Scientist: The target is a regulator of nucleoside diphosphate kinase from Cyclobacteriaceae: MQEPIMVTTSIYDFIKDRIRRKRVTPAEEQLLTAELQTAKQVVSRELPENVVKVGSRVSIKDHTLGIEKEYHFVGMGKSKPSKGRYAIDSSIALATLGRKEGNVIDWTFDDSMRKIEILSVKNTV

The starting binder is a nanobody: QVQLAESGGGLVQPGGSLRLSCSASGGTSGLYIMGWYRQAPGKQRELVASIFFKKGGKTNYADSVKGRFTISRDNVEKRVYLEMNNLKPEDTAVYYCNALVRGVVYWGQGTQVTVSS

A model of the two together, with the target as the first chain:
């Protein structure tokens, strides 16, 4: 069981739209649908600094693979993985948007479940 | 390899009740969530309810069924149930069981529920 995500209404609607348009895998749909049921919707100014959002630089430990990596979450169409930039519709962004620094979650990647941990969230410009 | 078997569908009058059942077999180690989706003619398949097979058993419901439908599980038998009360014509659909097992979703064949006078 995972803690409720905290997101702005715009991100909530973004995720809901991805599900409705079938732009996520069936496994992602099931997990995201469950997350949205308990999601806390807030206005932007109420979003804590340690919560993953658009623009965040996030260090993530994949405990299943033993890998630690930094992700910079960017808007749609701005992905450049060779520079660490991942669009907000990427699997790793969908898994982590709205989660707090220190959260450990189970998520689906490449038809497998992996345990990931959000080590740090940086939201400064 | 994972197989899902649904039962309990049928024809019922408005205001009536039905109980759906679904069992998972064939390699259910790592079963994470089971759920019920439905598809009416000409519409996309939509969530009805889901339940975690992890400790705690958190439930999730579509807004259109809250207060009328109840999902429950038998964690030992890897079975999920959907109690459907106060059924309405708009609940008419094929109901599909699904399960998330080790990161992959498996679907049942579906069971017809028809609410009509």
């Amino acid at each position: 069981m995972q803690e409720p995500i905290m997101v702005t209404t715009s991100i909530y609607d973004f995720i809901k739209d991805r599900i409705r348009r079938k732009r996520v895998t069936p496994a992602e749909e099931q997990l995201l649908t469950a997350e949205l049921q308990t999601a806390k919707q807030v206005v932007s100014r109420e979003l804590p600094e340690n919560v993953v959002k658009v623009g965040s630089r996030v260090s993530i430990k994949d405990h299943t693979l033993g890998i630690e990596k930094e992700y910079h979450f960017v808007g749609m169409g701005k992905s450049k993985p060779s520079k660490g930039r991942y669009a907000i519709d990427s699997s790793i962004a969908l898994a982590t948007l709205g989660r707090k620094e220190g959260n450990v979650i189970d998520w689906t990647f490449d038809d497998s479940m992996r345990k990931i941990e959000i080590l740090s969230v940086k939201n400064t410009v | 390899q994972v197989q899902l078997a649904e039962s309990g569908g049928g024809l019922v009058q408005p205001g009536g009740s039905l109980r759906l059942s679904c069992s998972a077999s064939g390699g259910t180690s790592g079963l994470y969530i089971m759920g019920w989706y439905r598809q009416a003619p000409g519409k996309q398949r939509e969530l009805v309810a889901s339940i975690f097979f992890k400790k705690g058993g958190k439930t999730n419901y579509a807004d259109s069924v809250k207060g009328r439908f109840t999902i429950s599980r038998d964690n030992v038998e890897k079975r999920v149930y959907l109690e459907m009360n106060n059924l309405k014509p708009e609940d008419t659909a094929v109901y599909y069981c699904n399960a998330l097992v080790r990161g992959v979703v498996y679907w049942g064949q579906g069971t017809q529920v028809t609410v009509s006078s």

Where do they meet?

Colleague: Mostly along the target's helical stretch from Pro26 to Thr38. Numbering each chain sequentially, with no antibody scheme, the binder's Ile33 and Asn98 meet target Gln30, Phe52 lies on target Ala34, and framework residues reach target Thr33 and Gln37. The binder's Tyr32 and CDR3 loop span the helix and a neighboring target segment, Asp106 to Met113. All structures and effects here are computed, not measured, with each comparison resting on how a structure prediction model scores the interface.

Scientist: What happens with A99N, R102M and V104N together in CDR3?

Colleague: That mutant scores far below the start. Originally Val104 rests against target Asp111, while Ala99 only grazes target Gln30 and Arg102 skims target Asp111 to Met113. The mutant has no reliable predicted placement, so its contacts are unknown, and no single swap can be blamed.

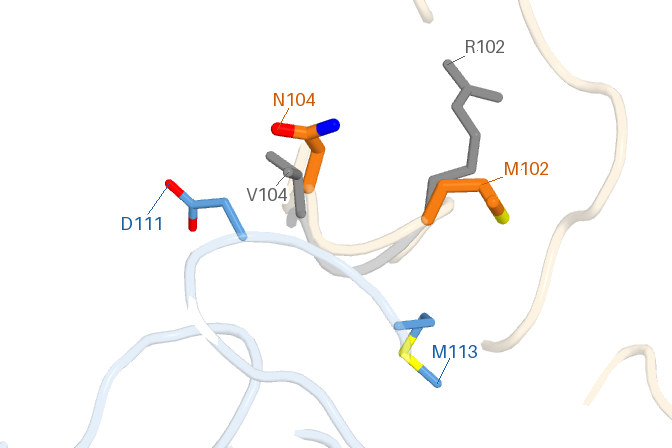
R102M and V104N are overlaid on the earlier pose near target Asp111 and Met113, with old side chains gray, new ones orange and target residues blue. The close-ups each come from a single predicted structure, whose polar contacts are dashed; the text counts only contacts that most of the models share.

Scientist: And L100M alone?

Colleague: It is predicted to bind much worse. Leu100 in CDR3 covers a nonpolar patch formed by target Ala27 and Leu31, and with methionine the docking becomes uncertain. Both side chains are hydrophobic, so leucine's shape may matter here.

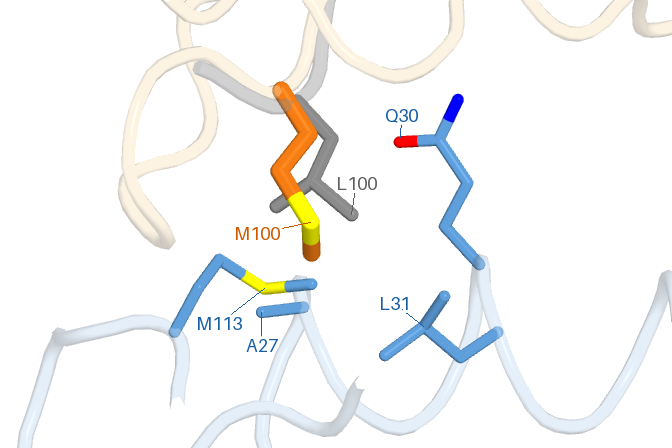
L100M is overlaid on the earlier pose beside target Ala27, Gln30, Leu31 and Met113.

Scientist: What about L100Q?

Colleague: The calculation strongly disfavors it. No dependable arrangement replaces leucine's contacts with target Ala27 and Leu31. Glutamine changes the shape and also brings a polar amide, which probably suits that greasy patch poorly.

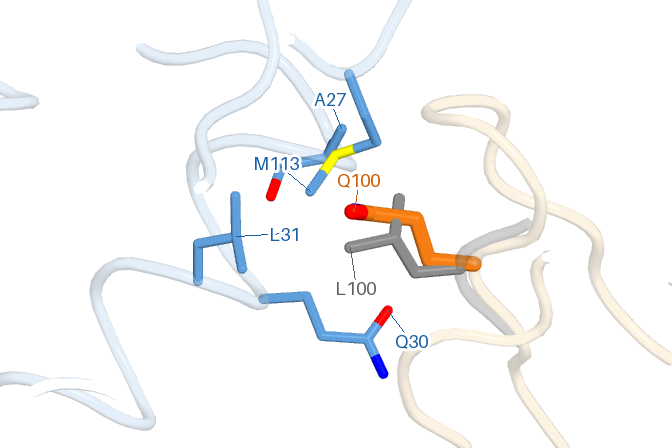
L100Q is superimposed on the earlier pose with target Ala27, Gln30, Leu31 and Met113.

Scientist: How do F52Y, R102H and V105G fare?

Colleague: Together they are expected to reduce affinity sharply. In the starting design, Phe52 in CDR2 lies on target Ala34, Val105 in CDR3 covers target Pro26 and Ala27, and Arg102 makes only glancing contact. The mutant cannot be placed with confidence. Glycine removes a packing side chain, a plausible cost, but the other swaps could contribute.

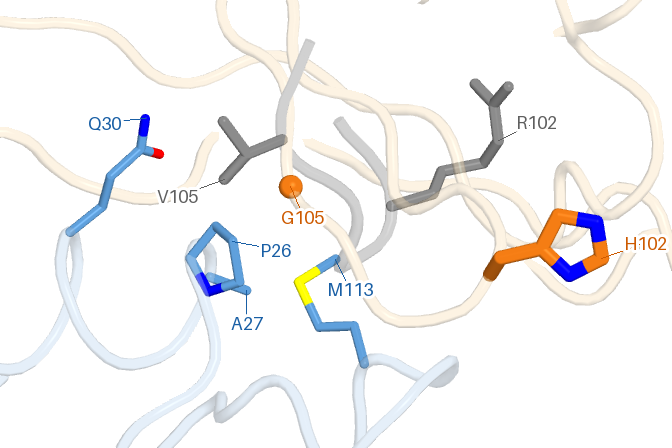
V105G and R102H are shown with target Pro26, Ala27, Gln30 and Met113.

Scientist: Suppose the swaps are Y32E, G57R and R102G.

Colleague: Predicted binding is far worse. Tyr32 in CDR1 normally bridges target Leu31, Asp106 and Met113, whereas Gly57 hardly reaches target Met1 and Arg102 is peripheral. The new geometry is unresolved. Glutamate might be repelled by target Asp106, though this combination doesn't isolate that effect.

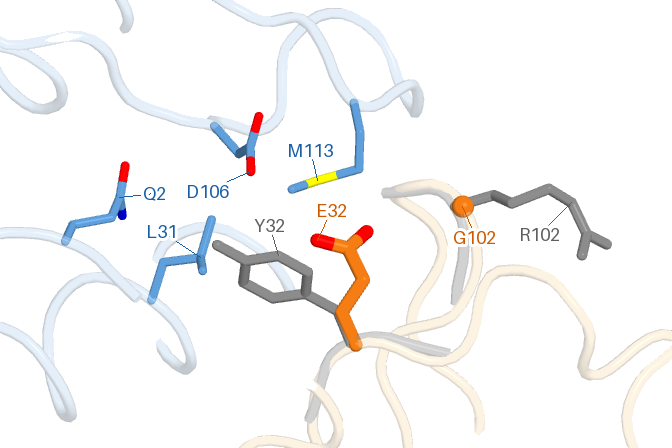
Y32E and R102G are overlaid on the earlier pose near target Gln2, Leu31, Asp106 and Met113.

Scientist: And Y32R with K58L and V105I?

Colleague: This mutant also scores far below the start. It gives up the Tyr32 ring and the Lys58 side chain in CDR2, which leans on target Met1 and hydrogen bonds to target Thr38. It also enlarges Val105 beside target Pro26 and Ala27. Without a trustworthy complex, the contacts can't tell us which matters most.

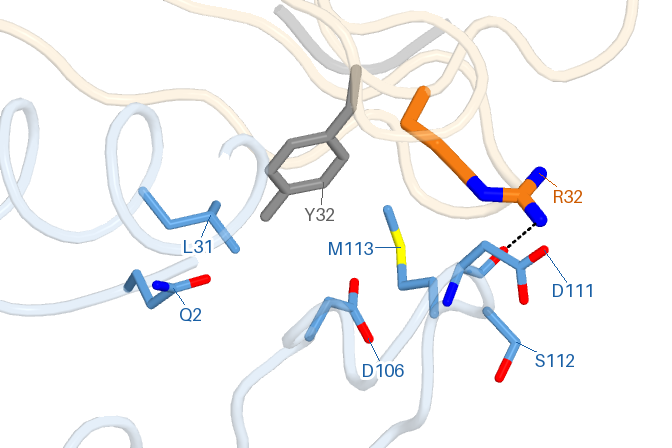
Y32R is shown among target Gln2, Leu31, Asp106, Asp111, Ser112 and Met113.

Scientist: What does I33F do?

Colleague: It is disfavored by the calculation. Ile33 in CDR1 sits against target Gln30, and the phenylalanine mutant finds no convincing placement. A rigid aromatic ring may be too bulky for that space.

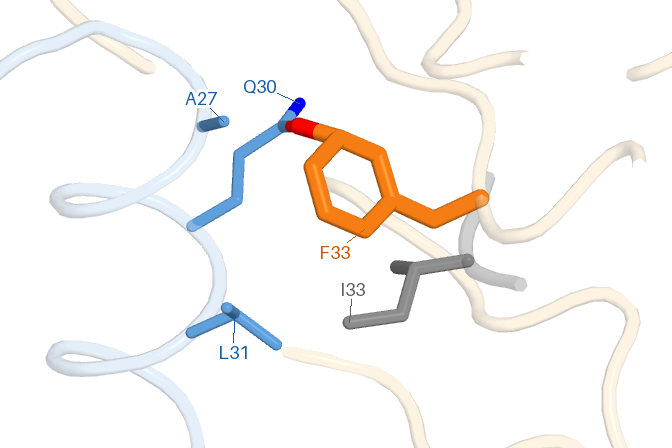
I33F appears beside target Ala27, Gln30 and Leu31.

Scientist: What about V105I by itself?

Colleague: It scores about level with the start, which remains the working design. Isoleucine covers target Pro26 and Ala27 just as valine does. Elsewhere, binder Tyr37 gains contact with target Glu29, and binder Leu100 with target Met113, without evident benefit. This tolerance suggests that the earlier loss involving V105I depends on Y32R, K58L or both.

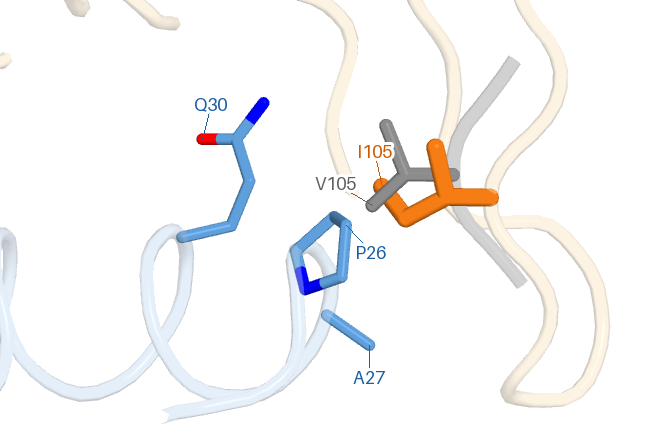
V105I is shown with target Pro26, Ala27 and Gln30.

Scientist: How does L100I compare?

Colleague: It is expected to reduce affinity greatly. Leucine's fit against target Ala27 and Leu31 gives way to an uncertain complex, although isoleucine merely branches closer to the backbone. Together with methionine and glutamine, this suggests a need for leucine's particular shape.

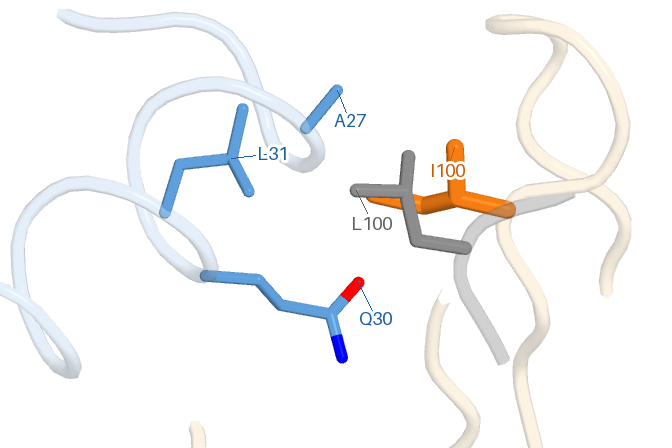
L100I appears with target Ala27, Gln30 and Leu31.

Scientist: And Y32L?

Colleague: The mutant is predicted to bind worse. Tyrosine spans target Leu31, Asp106 and Met113, while leucine leaves the binder's position in doubt. Hydrophobicity alone seems insufficient, and the broad ring or its hydroxyl may better suit this partly polar surface.

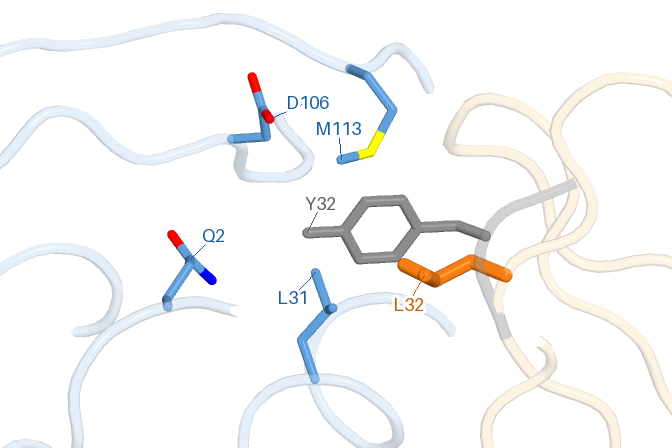
Y32L is shown near target Gln2, Leu31, Asp106 and Met113.

Scientist: What comes of I33L, K58Q and V104K?

Colleague: The calculation favors this mutant, and it becomes the working design. Leu33 keeps isoleucine's contact with target Gln30, which the binder's framework Tyr37 now also meets. Gln58 loses lysine's hydrogen bond and only brushes target Met1, Ala34 and Thr38. Lys104, like valine, rests on target Asp111. Its positive charge may complement that acid, but no salt bridge is modelled, and the credit belongs to the swaps as a group.

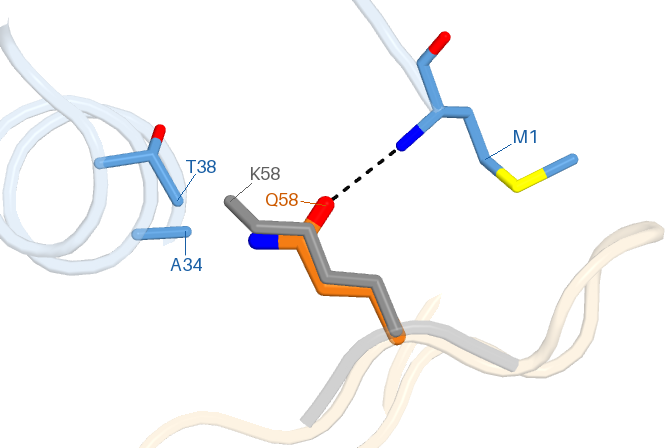
K58Q is shown with target Met1, Ala34 and Thr38.

Scientist: On that background, what does N98H do?

Colleague: It scores far below the working design. Asn98 in CDR3 hydrogen bonds to target Gln30, and with histidine no clear binding arrangement emerges. Histidine can form hydrogen bonds too, but its larger ring may crowd the site.

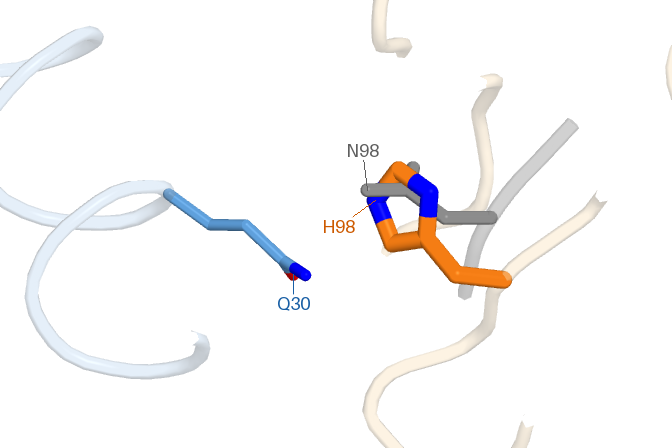
N98H appears next to target Gln30.

Scientist: And K104N?

Colleague: That swap is heavily disfavored by the calculation. Lysine lies against target Asp111, whereas the asparagine mutant has no reliable placement. Since uncharged valine also makes that contact, lost charge is unlikely to be the whole explanation. Valine and lysine both offer a hydrocarbon surface that asparagine largely lacks.

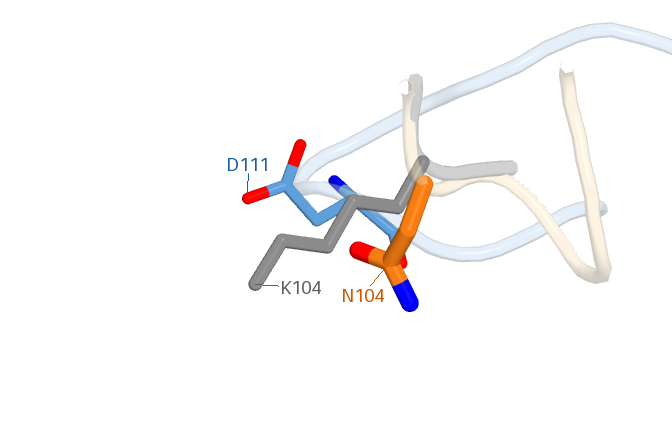
K104N is overlaid on the earlier pose beside target Asp111.

Scientist: What about S50I?

Colleague: It is expected to enhance affinity greatly, and it joins the working design. Ser50 in CDR2 has no consistent partner, but isoleucine reaches target Gln30, plausibly filling a gap against the helix. Binder Tyr37 gains a hydrogen bond to target Glu29, while binder Asn60 gains one to target Gln37 and touches target Thr33. In exchange, binder Tyr61 loses its backbone hydrogen bond to target Gln37, and Leu100 loses its packing with target Ala27. The benefit may therefore include a wider resettling of the interface.

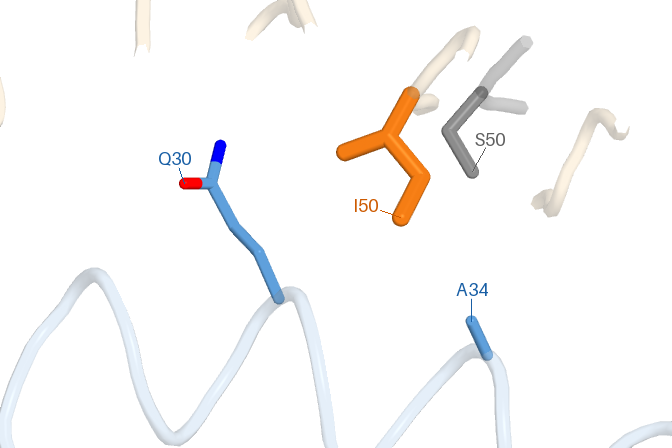
S50I is shown with target Gln30 and Ala34.

Scientist: How does G35S fare?

Colleague: This mutant is predicted to bind better, so the swap is carried forward. Gly35 in CDR1 scarcely reaches target Gln30, whereas serine hydrogen bonds to it. A small hydroxyl probably supplies a partner for that amide without crowding it. Binder Lys55 also gains contact with target Gln2, while Asn60 lets go of target Thr33.

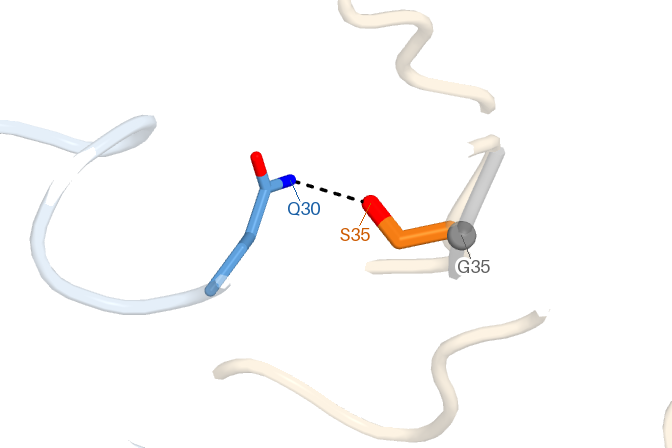
G35S appears beside target Gln30.

Scientist: And N98A?

Colleague: Predicted binding is about unchanged, and the working design keeps Asn98. Alanine loses the hydrogen bond to target Gln30 and only grazes it. Binder Lys55 also loses its contact with target Gln2 and a salt bridge to target Glu35. The contacts don't explain why this costs so little, though Ser35 may satisfy the target's amide well enough. Tolerance of alanine fits the idea that histidine's problem is bulk, although the backgrounds differ.

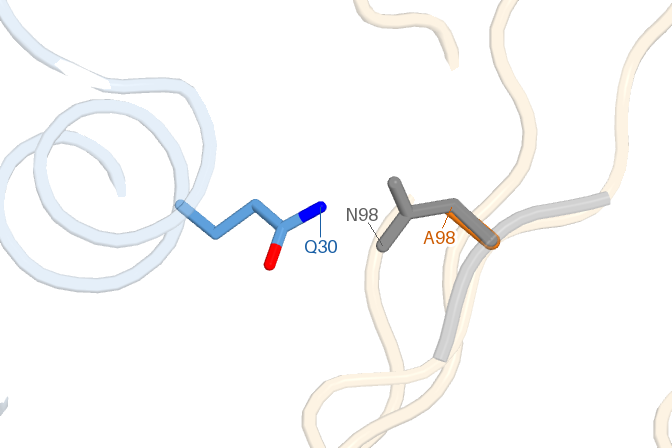
N98A is shown next to target Gln30.

Scientist: Which design comes out best overall?

Colleague: The one carrying I33L, G35S, S50I, K58Q and V104K, which scores far above the start and has a confidently predicted interface: QVQLAESGGGLVQPGGSLRLSCSASGGTSGLYLMSWYRQAPGKQRELVAIIFFKKGGQTNYADSVKGRFTISRDNVEKRVYLEMNNLKPEDTAVYYCNALVRGKVYWGQGTQVTVSS

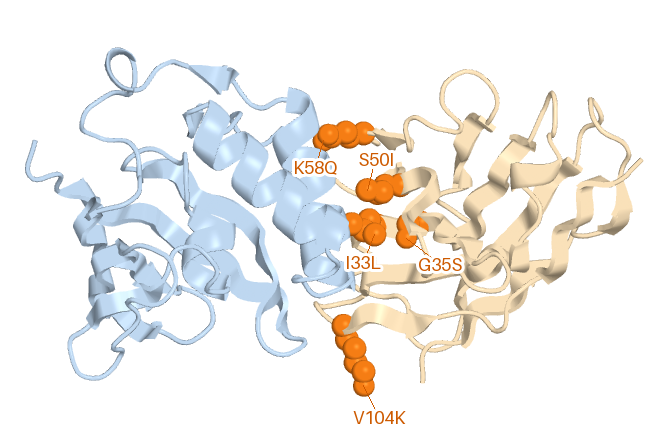
The whole final complex is shown with the target pale blue, the binder pale orange and side chains that differ from the start as orange spheres.

Scientist: So what does this target want from a binder?

Colleague: The predictions favor a close fit around target Gln30, with packing from the binder's Leu33, Tyr37 and Ile50 and a hydrogen bond from its small Ser35. The swaps at 50 and 35 are the individually supported gains. Along the same helix, Tyr37 hydrogen bonds to target Glu29, Phe52 covers target Ala34, and the amides Gln58 and Asn60 hydrogen bond to target Gln37 in the final model, though their separate contributions are untested.

Toward the neighboring segment, the predictions favor aromatic Tyr32 across target Leu31, Asp106 and Met113, and specifically leucine at binder position 100, which ends up against target Met113. Lysine or valine at 104 suits target Asp111, and valine or isoleucine at 105 suits the start of the helix.

They argue against phenylalanine at binder position 33, histidine at 98, leucine at 32, asparagine at 104, and even conservative replacements of Leu100. Charged residues at 32 and glycine at 105 are suspect too, though they appear only alongside other swaps.